Mutating a nanobody against a bacterial PIN domain protein

The starting design was a nanobody (VHH) modelled against a mostly helical face of a bacterial PIN domain-containing protein, with all three of its CDR loops touching the target. The structures and binding effects described here are computed predictions, and none should be taken as a laboratory result.

Target sequence: MDFSKKITIIDTNVVLRYLLRDHEEFYLEAEALFDKAFSGKSKIFLFDTVIAEVVYVLSGLYKVKRQEIAQVLTELLKAKGIITIDKDILLDALKIFAEKNLDFVDSLLCAYGRKYQVISFDKKVKKCVQEIHTKDK

Starting nanobody: QVQLVETGGGLVQPGGSLKLSCAASGSLSSFQQMGWYRQAPGKQRELVATMTLFDNTNSEDSVKGRFTISRDNAKNTVYLQMNSLKPEDTAVYYCNAKRLVGPREEYWGQGTQVTVSS

The predicted pose of the binder on its target:
């Protein structure tokens, strides 16, 4: 069977064990999955909701600074074998999260404003979307 | 291509302290793990201490309580604070880094000599 065509879907805890290495046995399992993807032998699909939960846990429970979260997740998402629904939007959302005082879900909404009409009752989200439109001429 | 450069080694008396530095040529967020290894003459290179992303650290039992690994992200530098040094700590100390993503590659510095002697 051609494993390069096989897509594996992983949950938030697999990502966290890999990033934190706070549980050695689970880390080794996660490392094996990621190594296969990085080498081109498989692909790992990450839901936007999984990324959002990773951000929430790192910032809320582990008190990681938003800039460091964005840097680490950007590196992970750019890696070979990692796929998402719209990687460019997700990477933009991480940049917005690092630079603006918006939570990650609001940052993702704002990032989608590059390609879609975004309607929000949140003043911060409206302002963010407007700024993206004026820069994206 | 990552370059790791160790500094801070030297000669020190038993009970003394040294602080080793490992400057990386790029952001520390690119590494899943950084650490210090040491190699005494005639022995195999052994792990001393490691630090993962977000400052999760581990140390070998023989140095626990005496050595502390830390980092400064702004300077892209990892440190090893060595206290209560003993003659058996004499070795060449190497900085090591493992990438967060991509082919499994390890990067090594050239090493810095630590000598604990009267």
């Amino acid at each position: 069977m051609d494993f390069s065509k096989k897509i594996t879907i992983i949950d938030t805890n697999v990502v966290l064990r890999y990033l934190l290495r706070d549980h050695e046995e689970f880390y080794l399992e996660a490392e094996a999955l990621f190594d296969k993807a990085f080498s081109g032998k498989s692909k790992i699909f990450l839901f936007d909701t999984v990324i959002a939960e990773v951000v929430y846990v790192l910032s809320g429970l582990y008190k990681v600074k938003r800039q460091e979260i964005a840097q680490v997740l950007t590196e992970l998402l750019k890696a070979k074998g990692i796929i998402t629904i719209d990687k460019d939007i997700l990477l933009d959302a991480l940049k917005i999260f690092a630079e603006k005082n918006l939570d990650f879900v609001d940052s993702l909404l704002c990032a989608y404003g590059r390609k879609y009409q975004v309607i929000s009752f949140d003043k911060k989200v409206k302002k963010c979307v407007q700024e993206i439109h004026t820069k994206d001429k | 291509q990552v370059q790791l450069v160790e500094t801070g080694g030297g000669l020190v008396q038993p009970g003394g302290s040294l602080k080793l530095s490992c400057a990386a040529s790029g952001s520390l967020s690119s590494f899943q793990q950084m650490g210090w290894y040491r190699q005494a003459p005639g022995k195999q290179r052994e792990l001393v201490a490691t630090m993962t992303l977000f400052d999760n650290t581990n140390s070998e039992d023989s140095v626990k309580g005496r050595f502390t690994i830390s980092r400064d992200n702004a300077k892209n530098t990892v440190y090893l604070q060595m206290n209560s040094l003993k003659p058996e700590d004499t070795a060449v100390y190497y900085c090591n880094a493992k990438r967060l993503v991509g082919p499994r590659e390890e990067y090594w510095g050239q090493g810095t000599q630590v000598t604990v002697s009267s």

Residues are numbered sequentially along each chain, not by an antibody scheme. In CDR1, Gln32 hydrogen-bonded to the backbone of target Tyr18, and Gln33 to target Arg21. In CDR2, Phe54 lay against target Leu20, Leu58, Val64, Glu68 and Val72. In CDR3, Val101 rested on target Phe38, Leu76 and Ala79, while Arg104 formed salt bridges with target Glu31 and Asp35. Each candidate was made from the best design so far, the incumbent, and compared with it.

Q32I+V101A+R104S was predicted to diminish binding. The nanobody took a different pose, with Ile32 on target Val72, Ala101 only grazing target Leu20 and Val64, and Ser104 lacking a steady partner. A hydrogen bond, hydrophobic packing and the salt bridges disappeared together, so no single mutation could be blamed.

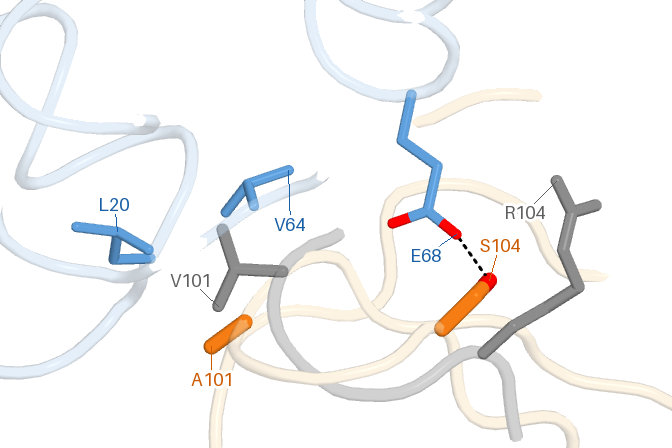
V101A and R104S near target Leu20, Val64 and Glu68, with the old binder laid onto the new pose, old side chains in gray, new ones in orange and target residues in blue. In every panel, a dashed line is a polar contact in that particular model; only those that persist from model to model count as bonds in the text.

Q32I+V101A was also predicted to diminish binding. Ile32 exchanged glutamine's hydrogen bond for packing on target Leu19 and Val72, and Ala101 reached only Phe38 of the target patch that valine had covered. Gains elsewhere, including a salt bridge from binder Lys98 to target Glu31, apparently did not compensate.

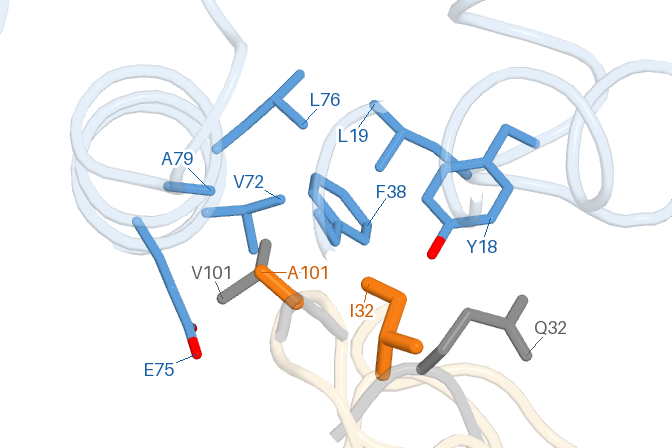
Q32I and V101A with target Tyr18, Leu19, Phe38, Val72, Leu76 and Ala79.

The CDR3 mutation L100V was predicted to diminish binding. Valine kept the backbone hydrogen bond to target Tyr18 and added packing on that residue, but the pose shifted. Although some new contacts formed, binder Phe54 left target Leu20, and framework Arg71 lost its salt bridge to target Glu68. The shorter, beta-branched side chain may have seated the loop less well.

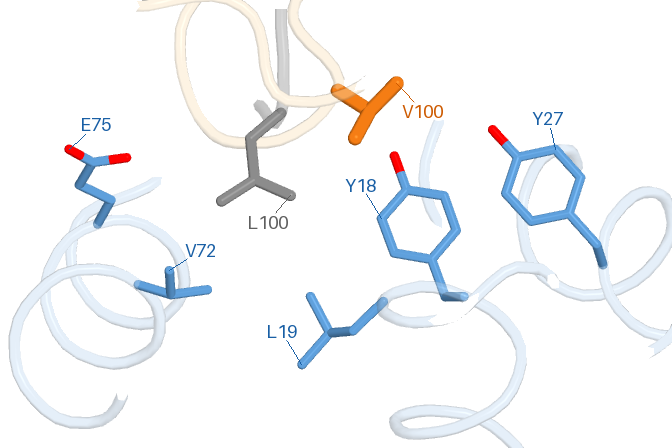
L100V among target Tyr18, Leu19, Tyr27, Val72 and Glu75.

S29R+T52S+L100F left predicted binding about the same, and the starting design remained the incumbent. In a different pose, CDR1 position 29 moved from the edge of target Gln71 and Val72 into salt bridges with target Glu31 and Asp35. Binder position 52 left target Leu20 and Arg21 for Glu75, and binder Phe100 met target Glu68 and Gln71 instead of Tyr18. New salt bridges were thus no guarantee of improvement.

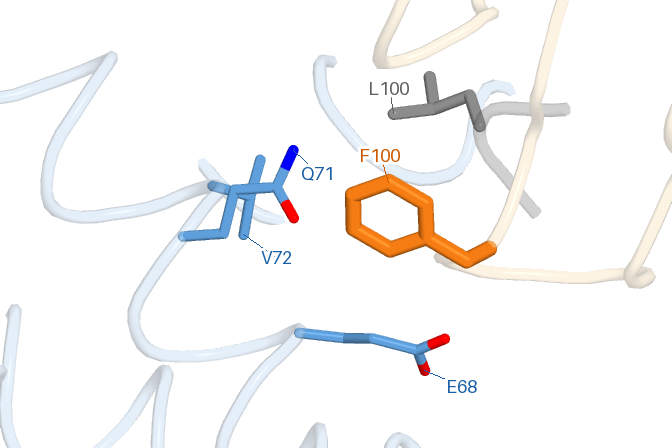
L100F beside target Glu68, Gln71 and Val72, with the old binder laid onto the new pose.

With D55G+V101A, predicted binding was essentially unchanged, and the pair was not kept. Position 55, in CDR2, had no steady target contact before or after. Ala101 lost target Ala79 but held Phe38 and Leu76 and added Glu75, which also accepted a hydrogen bond from binder Ser30. Keeping much of this patch covered may have cushioned the loss of valine.

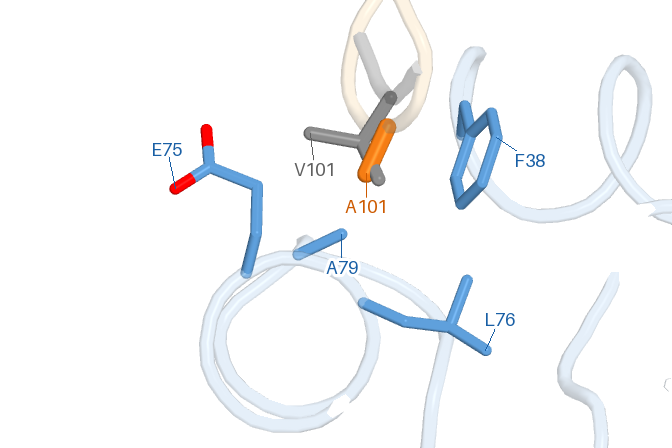
V101A facing target Phe38, Glu75, Leu76 and Ala79.

The CDR2 pair F54W+N56A made no appreciable difference to predicted binding and was set aside. Tryptophan occupied much the same hydrophobic site, trading target Leu58 for Leu19, while Ala56 gave up asparagine's hydrogen bond to the backbone of target Leu20. As the pose shifted, contacts gained around target Arg21 seemingly balanced losses that included binder Arg71's salt bridge.

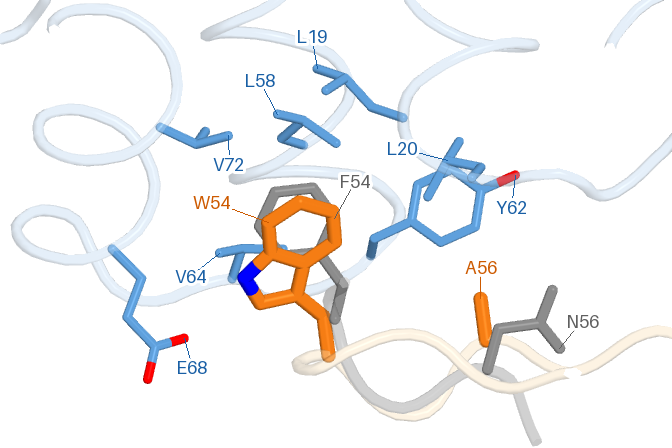
F54W and N56A with target Leu19, Leu20, Leu58, Val64, Glu68 and Val72.

S29N was predicted to boost binding, and this candidate became the incumbent. Where serine had only brushed target Gln71 and Val72, asparagine packed against both and against target Glu68, and hydrogen-bonded to Gln71. Binder Leu53 also reached target Leu19. The larger side chain probably filled unused space between CDR1 and the target helix.

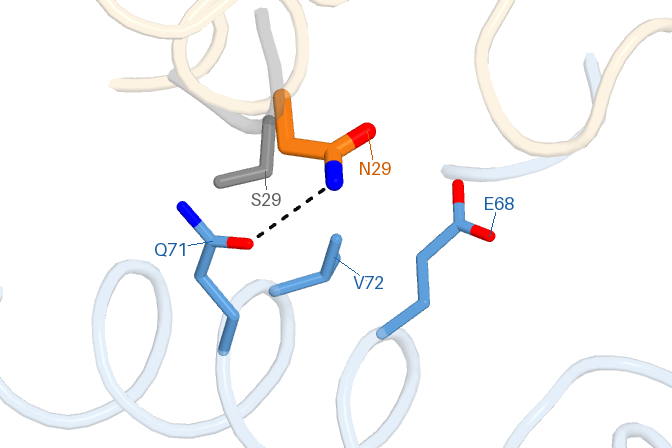
S29N beside target Glu68, Gln71 and Val72.

On that background, Q32I+R104N was predicted to diminish binding. Gln32 had hydrogen-bonded to target Tyr18 and Tyr27, whereas Ile32 lay on target Val72 in a different pose. Asn104, short and neutral, kept neither arginine's salt bridges nor its hydrogen bond to target Tyr18. Removing both sets of polar contacts may have freed the nanobody to reorient.

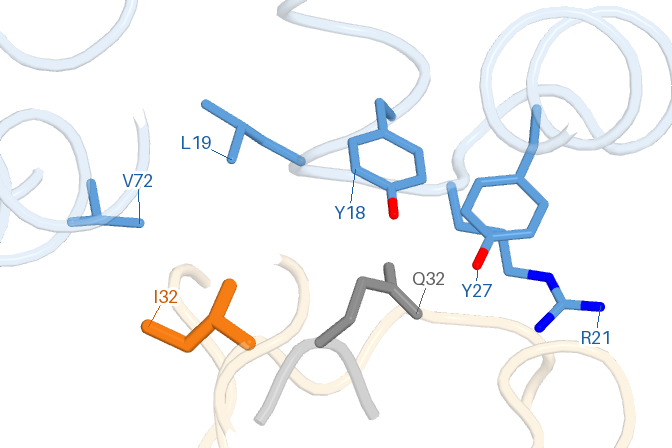
Q32I with target Tyr18, Leu19, Arg21, Tyr27 and Val72.

Q32I+Q33L+R104N was predicted to diminish binding sharply. Again the pose changed, with Ile32 on target Val72 and Asn104 unengaged, and now Leu33 also lost glutamine's hydrogen bond to target Arg21. As the only difference from the previous candidate, Q33L appeared costly in this already disturbed interface.

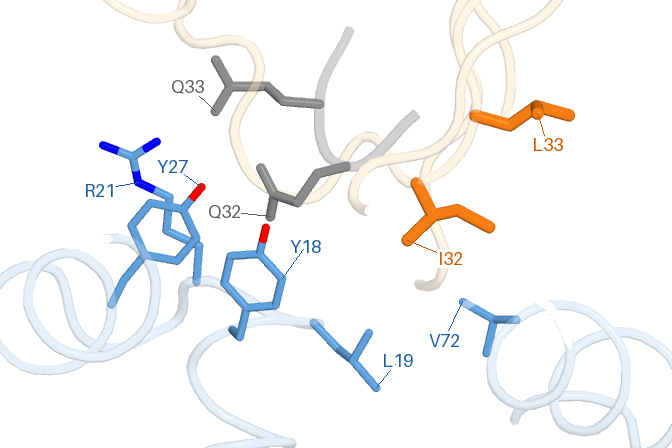
Q32I and Q33L near target Tyr18, Leu19, Arg21, Tyr27 and Val72.

The combination Q33L+V101A+R104N was predicted to diminish binding greatly. The nanobody could not be placed reliably, so its new contacts were unknown. The replaced residues had held target Arg21, the Phe38 patch and the acidic pair Glu31 and Asp35, and altering all these attachments probably left too little to define a pose.

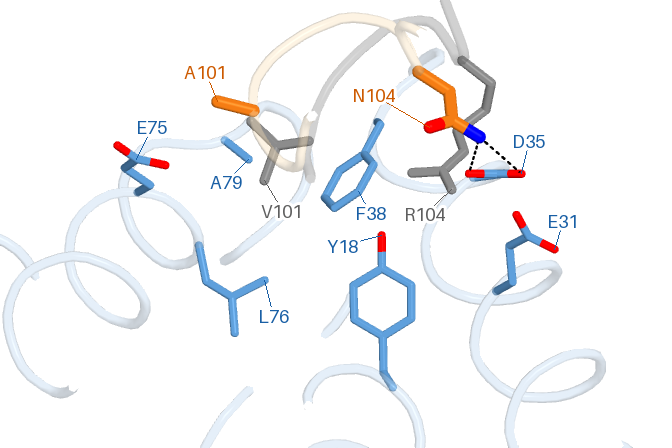
V101A and R104N with target Tyr18, Glu31, Asp35, Phe38, Leu76 and Ala79.

V101I+R104Y held predicted binding roughly level, so the incumbent stayed. The pose, however, was different. Ile101 left the target's Phe38 patch for its Leu19, Leu20, Leu58 and Val72, and Tyr104 lay on target Glu68, away from arginine's partners. The tie therefore said little about how either side chain would suit the original site.

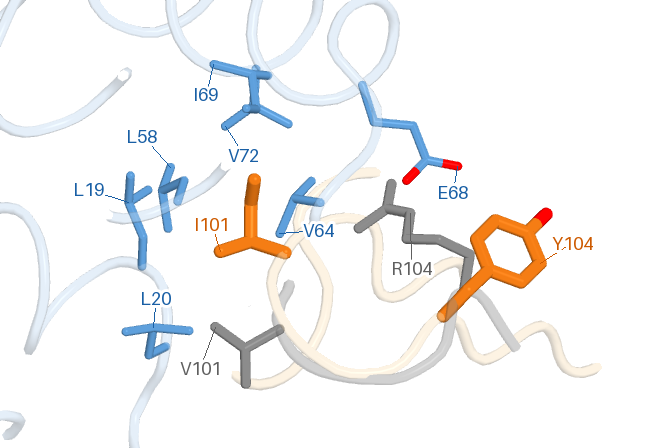
V101I and R104Y near target Leu19, Leu20, Leu58, Glu68 and Val72, with the old binder laid onto the new pose.

Q32I+D55G was predicted to boost binding, and both mutations joined S29N in the incumbent. Ile32 replaced glutamine's hydrogen bonds with packing on target Tyr18, while Gly55, like aspartate, had no steady target contact. Binder Leu100 gained target Val72. Target Glu68 lost its contacts with binder Asn29, Phe54 and Arg71 but hydrogen-bonded to framework Asn73.

Isoleucine may suit the aromatic surface of target Tyr18 when CDR3 holds the pose, since every earlier Q32I candidate had also changed binder Val101 or Arg104. Glycine may instead have relaxed CDR2 or removed an unhelpful negative charge. Neither mutation was tried alone, so the credit stayed with the pair.

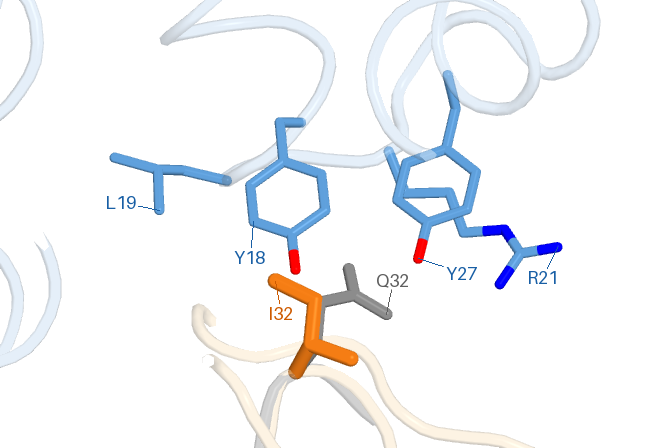
Q32I among target Tyr18, Leu19, Arg21 and Tyr27.

I32L+V101Y was predicted to diminish binding severely. No dependable pose emerged to show what replaced the contacts of Ile32 with target Tyr18 or of Val101 with the target's Phe38 patch. Tyrosine may have been too bulky for valine's site, although the reshaped side chain at binder position 32 could also have contributed.

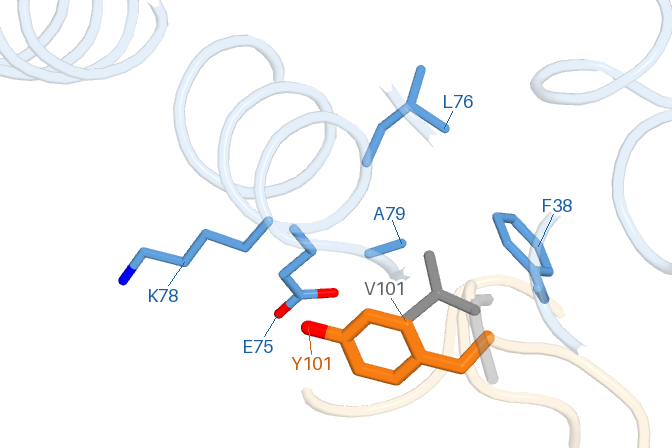
V101Y with target Phe38, Glu75, Leu76, Lys78 and Ala79.

Made alone, V101A was predicted to diminish binding by a wide margin. Valine had touched target Phe38, Glu75, Leu76 and Ala79, but alanine kept only Phe38. Binder Ser27 also lost its hydrogen bond to target Gln71, and binder Asn29 its packing there. Valine's two extra methyl groups evidently mattered in this incumbent. The neutral result of D55G+V101A, in which alanine still reached target Glu75 and Leu76, suggested that the cost depended on the surrounding sequence.

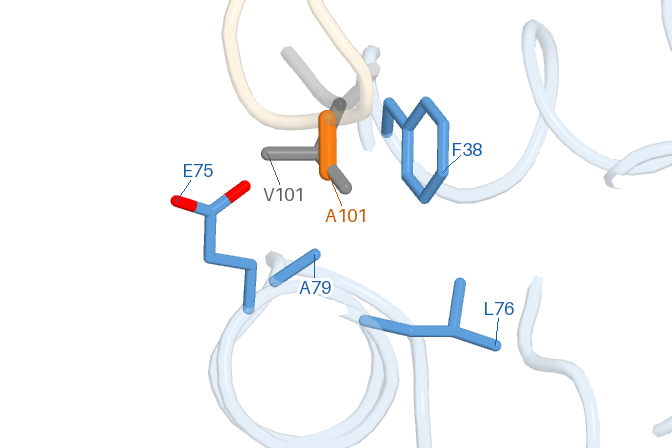
V101A beside target Phe38, Glu75, Leu76 and Ala79.

N29L+Q33L+E106D was predicted to boost binding and was carried forward. Leu29 gave up the hydrogen bond to target Gln71 but packed along target Glu68, Gln71 and Val72. Leu33 similarly exchanged a hydrogen bond to target Arg21 for packing against it. CDR3 position 106 made no steady contact in either form, and binder Phe54 lost target Leu20.

Glutamate, glutamine and arginine have hydrocarbon stems on which leucine can rest, which may explain the gain, though no mutation was isolated. Earlier Q33L candidates had lacked binder Arg104 and lost the pose, so Leu33 perhaps needed to be held beside its partner.

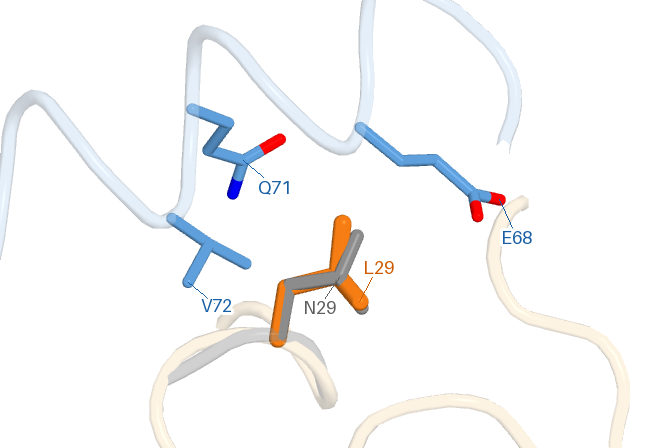
N29L alongside target Glu68, Gln71 and Val72.

L29F+V101G+G102E was predicted to diminish binding steeply. Phe29 touched the same target residues as leucine, but Gly101 only skimmed target Phe38 and Ala79, and Glu102 found no steady partner where glycine had grazed target Phe38. Among other rearrangements, binder Leu100 lost its backbone hydrogen bond to target Tyr18. Emptying valine's site was a likely cause, although a new negative charge near an acidic surface could have added to it.

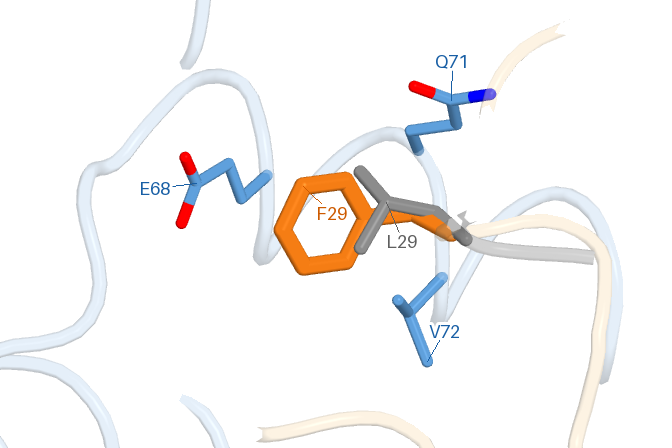
L29F next to target Glu68, Gln71 and Val72.

The best design overall carried S29L+Q32I+Q33L+D55G+E106D relative to the start. Together these mutations were predicted to boost binding greatly, and the interface was modelled with confidence.

Final nanobody: QVQLVETGGGLVQPGGSLKLSCAASGSLLSFILMGWYRQAPGKQRELVATMTLFGNTNSEDSVKGRFTISRDNAKNTVYLQMNSLKPEDTAVYYCNAKRLVGPREDYWGQGTQVTVSS

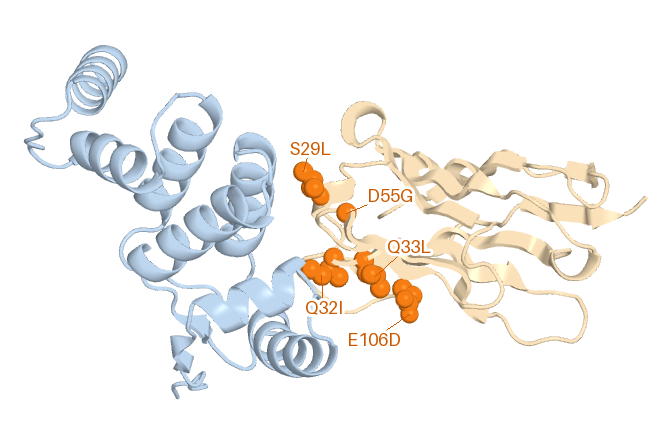
The whole final complex, with the target in pale blue, the binder in pale orange and side chains that differ from the start as orange spheres.

Against this target, the predictions favored a binder anchored through CDR3. Val101 supplied a compact hydrophobic side chain for target Phe38, Glu75, Leu76 and Ala79, and Arg104 a long, positive one for target Glu31 and Asp35. Leucine was preferred to valine at binder position 100, and binder Arg99 paired with target Glu75. In CDR2, Leu53 and the aromatic Phe54 covered target Leu19, Leu58, Val64 and Val72, with glycine accepted at position 55.

With those anchors intact, the predictions favored combinations that placed aliphatic side chains in CDR1: Leu29 along the target helix at Gln71, Ile32 on target Tyr18 and Tyr27, and Leu33 on target Arg21. They argued against shrinking Val101 or making it much bulkier, against combinations that replaced Arg104 with a short neutral residue, and against stripping polar contacts from CDR1 while also weakening CDR3.